# Fitting a minibinder to a thioesterase-like domain

A proline near the end of a helix marks this site on the fluoroacetyl-CoA-specific thioesterase-like domain-containing protein from *Kosmotoga*. Nearby lie several hydrophobic side chains and the edge of a β-sheet. The binder is a 78-residue miniprotein. All structures and outcomes here come from computation, not measurement, and real binding may differ.

Target: MKMKRIEEHQEIFVVDTNNPELRWEENPAGGALNLISSSGLMKLIHNCTYKIVEPLETPDTIFVVVESSIKHCSSAEIGVDVRIECEVTMTEKGTFSFKGKVFQEQRLVAVFSTVRQAVTLEYLGRKLSEET

Starting binder: VRRVPVRSGSLRFRLEFAQAAVAAQRKAKGWPDNFTVEAADPDDPDSPLRFHGAPEHIAAFLERNEGRFPNVEIDDDQ

Folding the sequences together gives this model.
């Protein structure tokens, strides 16, 4: 029987949210509430998961997001740090699974999952040329 | 962004990740094959990771990865 290698590791990030690009502004009333948008939270999550895999990148190989989901549990305010707790699993060669939670102070803001996969820059360059 | 130190990863995860990161750094910088990492005590689930190589390579690697490898031993050529 071949043993399945499911290895888990936790990473925790504290992230400053004073970036105006994070602000929810789709609705004028939302802008008045100074809340972090869904896309803003996802940007913070992706930046954190990238920092986890960035040491494994080479001049020829990068780790791209291939799947992502987020469930919003409560609102989050611009100007209050968020804590991102992330469980990292190496599920197969070149694939990393991330599952985690976003908190602001004691409040659970979101639950997320993300998958990153190794791809070569040569592969991406070839795919781009074929599509243009 | 501030990374909070966490020591919850298994030895196998920590070692495999570190070995991949060391290999990636060797490829990126053209560093020699004597820059390596191993478990200092493979029978201890809390084992430190032991880095081998030139002191300047080990120092640069650990600085680049500040906060990721909190429990290390250094076996440089000094």

Initially, the binder's first strand runs along target residues Gln10 to Val14, while its first helix lies across target Met90, Phe96, Pro55 and Leu56. Each design is compared with the parent, the best sequence so far, and every edit is in the binder.

## Design 1: position 16

Changing glutamate 16 to leucine makes no appreciable difference in silico. In the first helix, the glutamate rests against target Met90, whereas the leucine reaches target Ile6. Binder Arg12 also no longer lies near the like charge of target Arg5. One packing partner seems to substitute for another, and the parent stays.

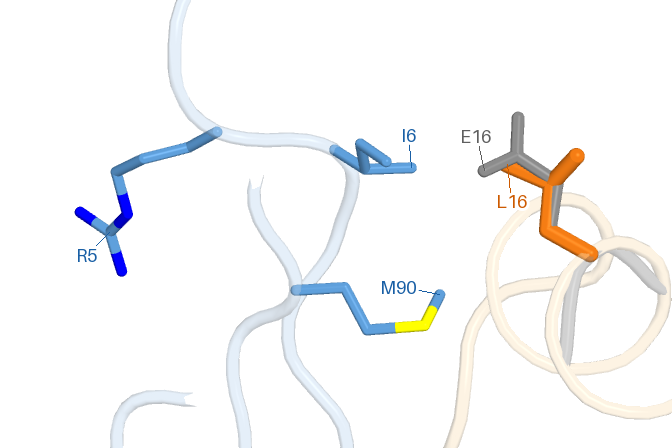
Glutamate 16 to leucine, with the old side chain gray, the new one orange, and target Arg5, Ile6 and Met90 blue. Here and below, any dashes link polar atoms that lie close in one sampled model; the discussion ignores those that don't recur across predictions.

## Design 2: position 24

The edit alanine 24 to asparagine is strongly disfavored by the calculation. The alanine's methyl group, on the first helix, sits against target Leu56. With asparagine, the binder cannot be placed reliably. A larger, polar side chain probably fits poorly against a leucine, which offers its amide no hydrogen bond.

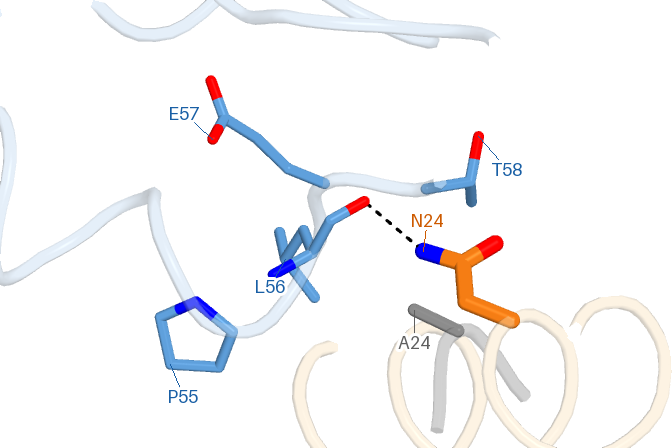
Alanine 24 to asparagine, beside target Pro55, Leu56, Glu57 and Thr58.

## Design 3: positions 4 and 24

Combining valine 4 to leucine with alanine 24 to leucine underperforms badly in silico. In the parent, Val4 packs against target Ile12 and shares a backbone hydrogen bond with it. The variant's placement is uncertain. Both edits preserve hydrophobicity, so shape may be the problem: leucine is less suited to strands than valine and much bulkier than alanine. Either could be responsible.

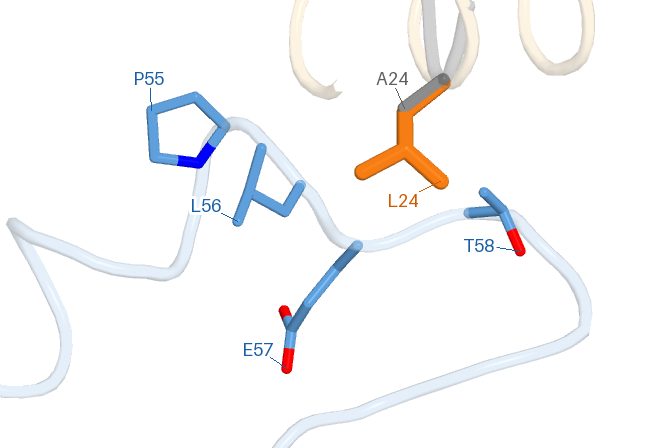
Alanine 24 to leucine, overlaid on the parent's pose near target Pro55 to Thr58.

## Design 4: positions 1 and 17

Together, valine 1 to proline and phenylalanine 17 to serine are expected to hurt greatly. Val1 ordinarily contacts target Phe13, Val15 and Lys51, while Phe17 extends from the first helix to target Leu56 and Phe96. No dependable arrangement emerges. Serine would plausibly leave a hydrophobic gap, though its effect cannot be separated from the proline's.

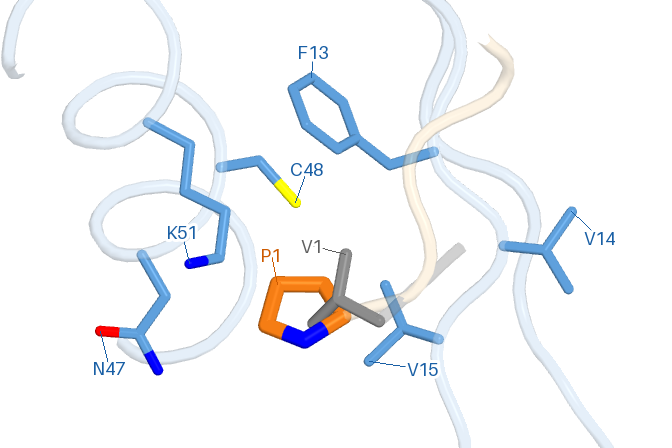
Valine 1 to proline, among target Phe13, Val15, Asn47, Cys48 and Lys51.

## Design 5: positions 16 and 66

The calculation disfavors glutamate 16 to leucine paired with glutamate 66 to tyrosine, and leaves the binding mode unresolved. Leu16 alone was neutral, which points to Tyr66 or the combination. However, Glu66 lies in a loop with no consistent target partner, so contacts do not explain the result.

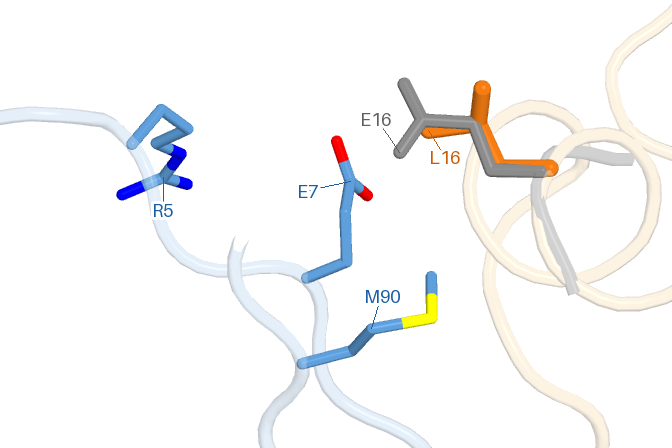
Glutamate 16 to leucine, near target Arg5, Glu7 and Met90.

## Design 6: position 65

Changing asparagine 65 to lysine underperforms by a wide margin in silico. From the second helix, the asparagine leans on target Pro55. With lysine, the prediction finds no trustworthy position for the binder. A long, charged chain may be ill suited to close packing against the proline ring.

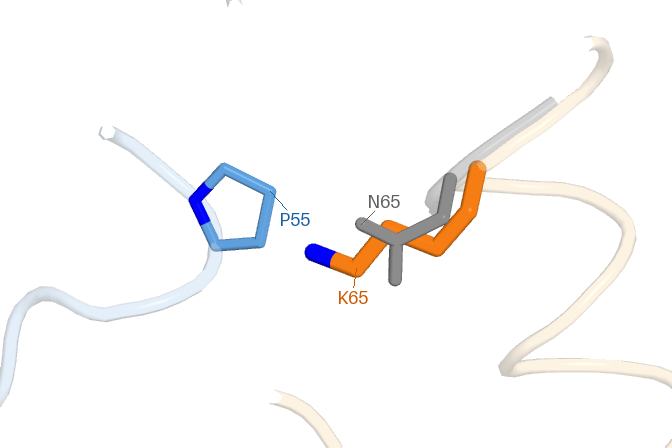
Asparagine 65 to lysine, beside target Pro55.

## Design 7: positions 4 and 13

The pairing of valine 4 to glutamine and phenylalanine 13 to glutamine is heavily disfavored by the calculation. In the parent, binder Phe13 lies on the first helix against target Glu7, His9, Val88 and Met90, and Val4 covers target Ile12. The new complex is poorly defined. Making two hydrophobic contacts polar is a likely cause, but their shares are unknown.

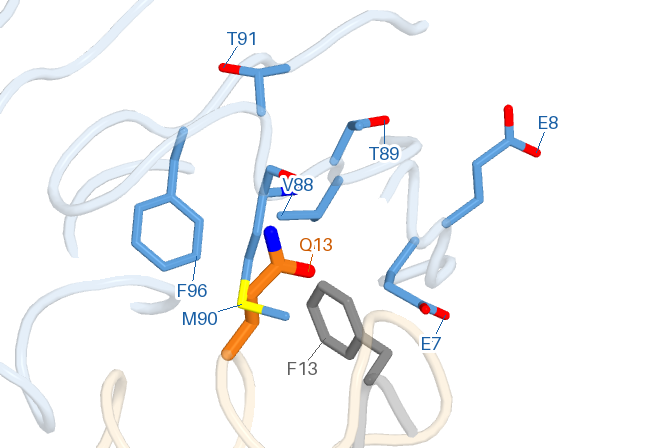
Phenylalanine 13 to glutamine, overlaid on the parent's pose near target Glu7, Val88, Met90 and Phe96.

## Design 8: position 3

The edit arginine 3 to proline is expected to hurt severely. This strand arginine forms a salt bridge with target Glu11, lies against target Phe13 and hydrogen-bonds to the backbone of target Lys51. The variant has no reliable docking position. Proline removes the charge and reach, and probably distorts the strand too.

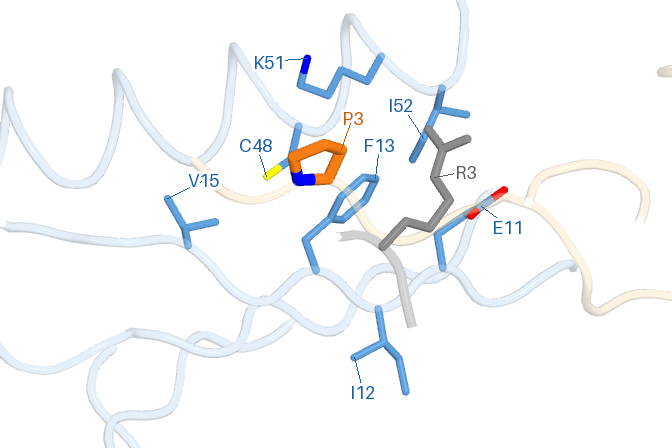
Arginine 3 to proline, overlaid on the parent's pose near target Glu11, Phe13 and Lys51.

## Design 9: positions 13 and 64

With phenylalanine 13 to methionine and arginine 64 to tyrosine, the design greatly underperforms in silico. Arg64, in the second helix, only grazes target Glu54 and Pro55 in the parent. The variant's orientation is unclear. Flexible methionine may not replace a flat ring against target His9, Val88 and Met90, although the tyrosine could also contribute.

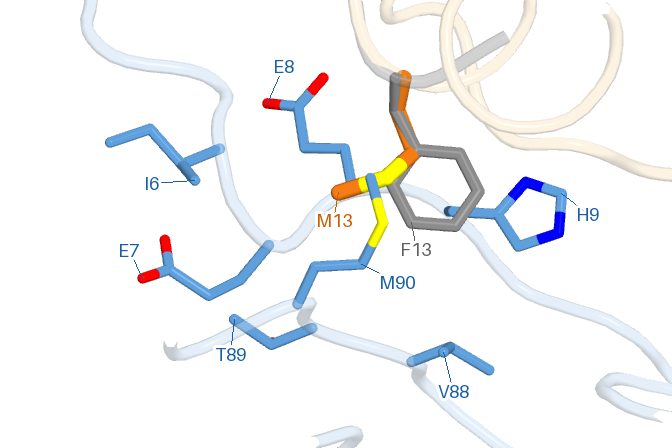
Phenylalanine 13 to methionine, near target Glu7, His9, Val88 and Met90.

## Design 10: positions 20 and 24

Jointly, alanine 20 to leucine and alanine 24 to valine are disfavored by the calculation, with no convincing placement. Both alanines face target Leu56, Ala20 only lightly. Three larger residues at position 24 have now accompanied poorer results, suggesting limited room, though only asparagine was tested alone.

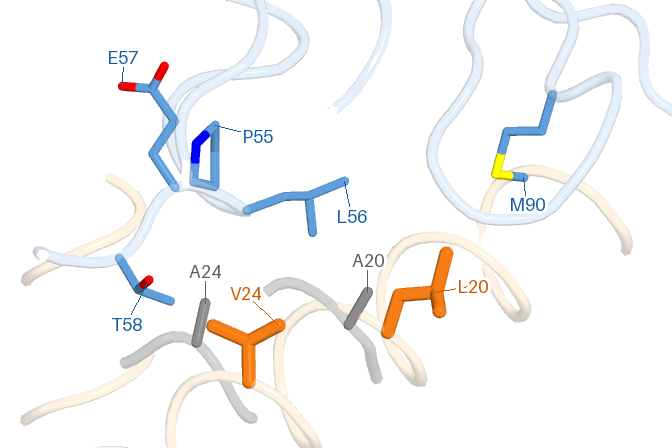
Alanine 20 to leucine and alanine 24 to valine, near target Pro55, Leu56, Thr58 and Met90.

## Design 11: positions 20 and 21

The combination of alanine 20 to glutamine and alanine 21 to glycine is strongly favored by the calculation. Gln20 brushes target Leu56, Phe63 and Met90. Where Ala21 pressed on target Pro55, glycine only skims Pro55 and Leu56.

Farther away, binder Val6 and Arg7 gain backbone hydrogen bonds to target Gln10, and Arg7 gains one to His9. Arg3 loses its bond to target Lys51, and Val4 its packing on Ile12. Removing a methyl group may let the helix settle and the strand pair more fully, but neither edit is tested alone. Both are carried forward in the new parent.

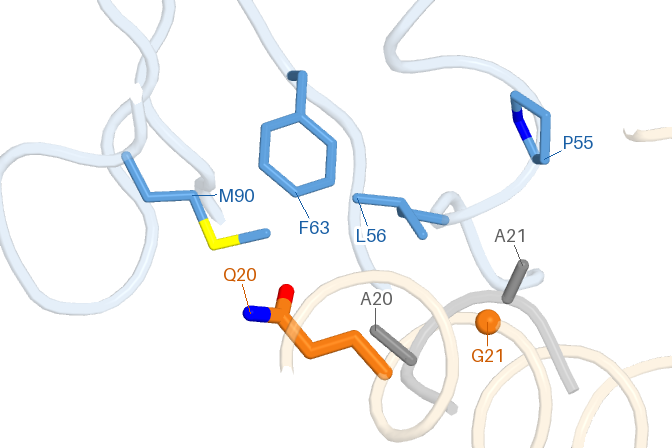
Alanine 20 to glutamine and alanine 21 to glycine, with target Pro55, Leu56, Phe63 and Met90.

## Design 12: position 17

Changing phenylalanine 17 to threonine is expected to hurt substantially. In the current parent, the ring contacts target Ile52, Leu56, Met90 and Phe96. Without it, the binder's location becomes uncertain. Threonine, like the earlier serine, is probably too small and polar to fill this hydrophobic patch.

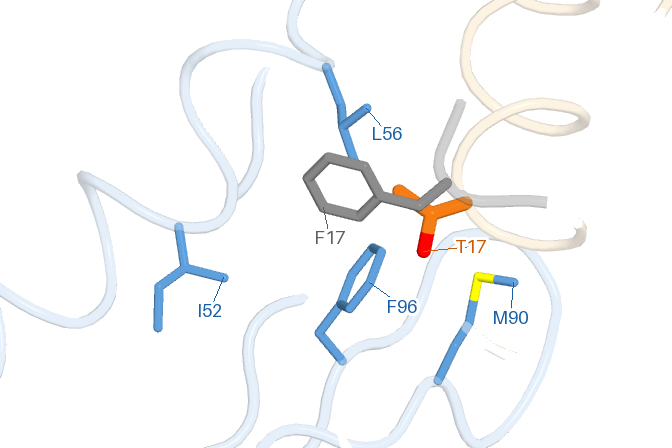
Phenylalanine 17 to threonine, among target Ile52, Leu56, Met90 and Phe96.

## Design 13: positions 6 and 21

A design with valine 6 to isoleucine and glycine 21 to phenylalanine underperforms in silico. Phe21 packs against target Pro55 and Leu56, but Ile6 meets target His9, giving up valine's backbone bond to Gln10 and packing on Gln10 and Ile12. Binder Arg2 also loses its backbone bond to target Val14. Either edit may displace the strand, and the added helix packing apparently does not compensate.

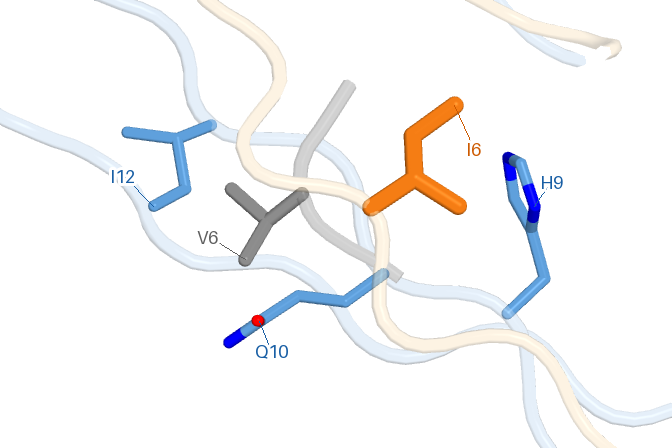
Valine 6 to isoleucine, beside target His9, Gln10 and Ile12.

## Design 14: position 5

The edit proline 5 to leucine outperforms the parent in silico. Proline makes only glancing contact with target Gln10 and Glu11. Leucine packs against target Ile12 and forms a backbone hydrogen bond with it. Unlike proline, it has a backbone NH, which probably suits strand pairing.

Binder Val4 now contacts target Ile12 and Val14, while Val6 trades its bond and packing with target Gln10 for contact with Glu11. Leu5 joins Gln20 and Gly21 in the new parent.

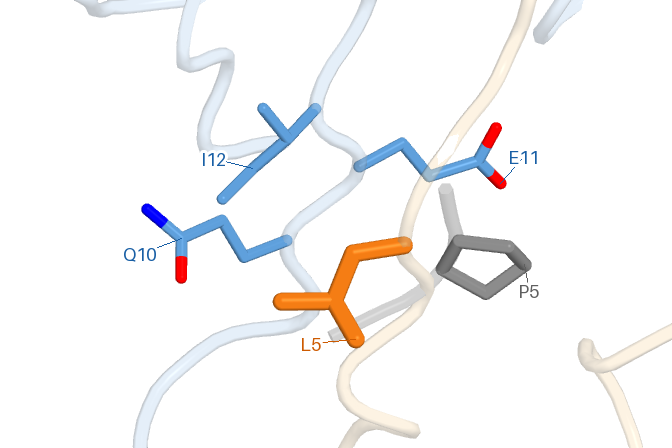
Proline 5 to leucine, alongside target Gln10, Glu11 and Ile12.

## Design 15: position 8

The calculation disfavors serine 8 to aspartate. This loop serine lightly touches target Ile6 and His9; aspartate instead grazes Glu8 and His9. Neighboring binder Gly9 loses its backbone hydrogen bond to target His9. A negative charge near the target's glutamate may push the loop away.

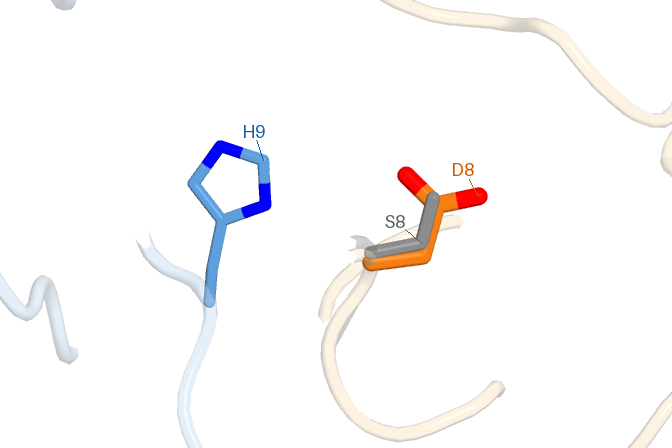
Serine 8 to aspartate, next to target His9.

## Design 16: position 2

Changing arginine 2 to isoleucine is expected to hurt. Arg2 pairs through its backbone with target Val14. Isoleucine instead nestles among target Phe13, Val15, Asn47, Cys48 and Lys51, roughly where Val1 was. Binder Arg3 takes over the Val14 bond and loses its packing on target Glu11, while Val1 bonds to target Asp16. The strand's end appears to slip by one residue, which may cost more than the new packing gains.

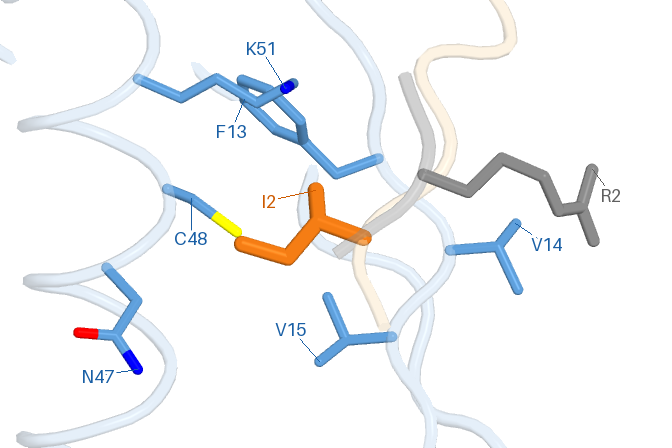
Arginine 2 to isoleucine, among target Phe13, Val14, Val15, Asn47, Cys48 and Lys51.

## Design 17: position 13

The edit phenylalanine 13 to asparagine is sharply disfavored by the calculation. The ring packs against target His9, Val88, Thr89 and Met90, all of which asparagine merely brushes. Binder Phe17 shifts from target Ile52 toward Val88, Asn65 leaves target Pro55, and Gly9 loses its bond to His9. Consistent with the glutamine and methionine designs, a broad, rigid ring appears to steady the interface.

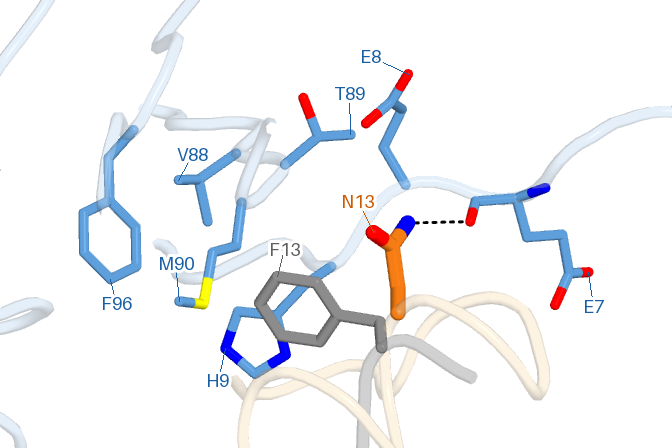
Phenylalanine 13 to asparagine, near target His9, Val88, Thr89 and Met90.

## What the target wants

Design 14 is the best overall, carrying Leu5, Gln20 and Gly21. It far outperforms the starting binder in silico, and its interface is predicted with confidence.

Final binder: VRRVLVRSGSLRFRLEFAQQGVAAQRKAKGWPDNFTVEAADPDDPDSPLRFHGAPEHIAAFLERNEGRFPNVEIDDDQ

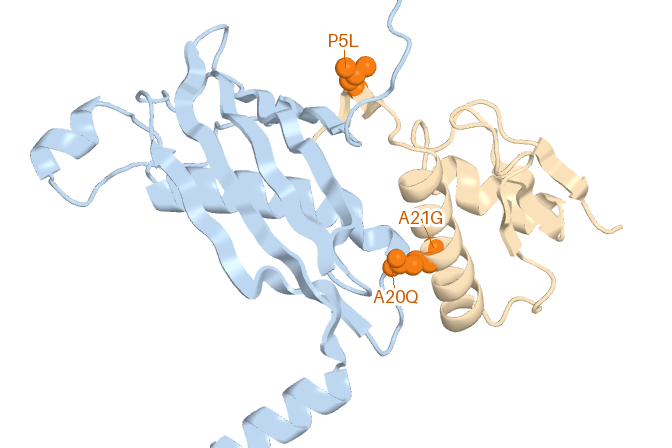
The final complex, with the target pale blue, the binder pale orange, and side chains that differ from the start as orange spheres.

The predictions favor a binder strand paired with target Gln10, Ile12 and Val14, with hydrophobic residues at binder positions 1, 4 and 5. Binder Arg3 and Arg68 supply salt bridges to target Glu11.

On the first helix, they favor aromatic rings at position 13, against target His9, Val88 and Met90, and at position 17, against target Ile52, Leu56 and Phe96. Facing target Pro55 and Leu56, they favor alanine at 24, asparagine at 65, and glycine at 21 together with glutamine at 20. Position 16 accepts glutamate or leucine.

The calculations argue against proline at strand positions 3 and 5, isoleucine at 2, aspartate at 8, small polar replacements for either ring, extra bulk at 24 and lysine at 65.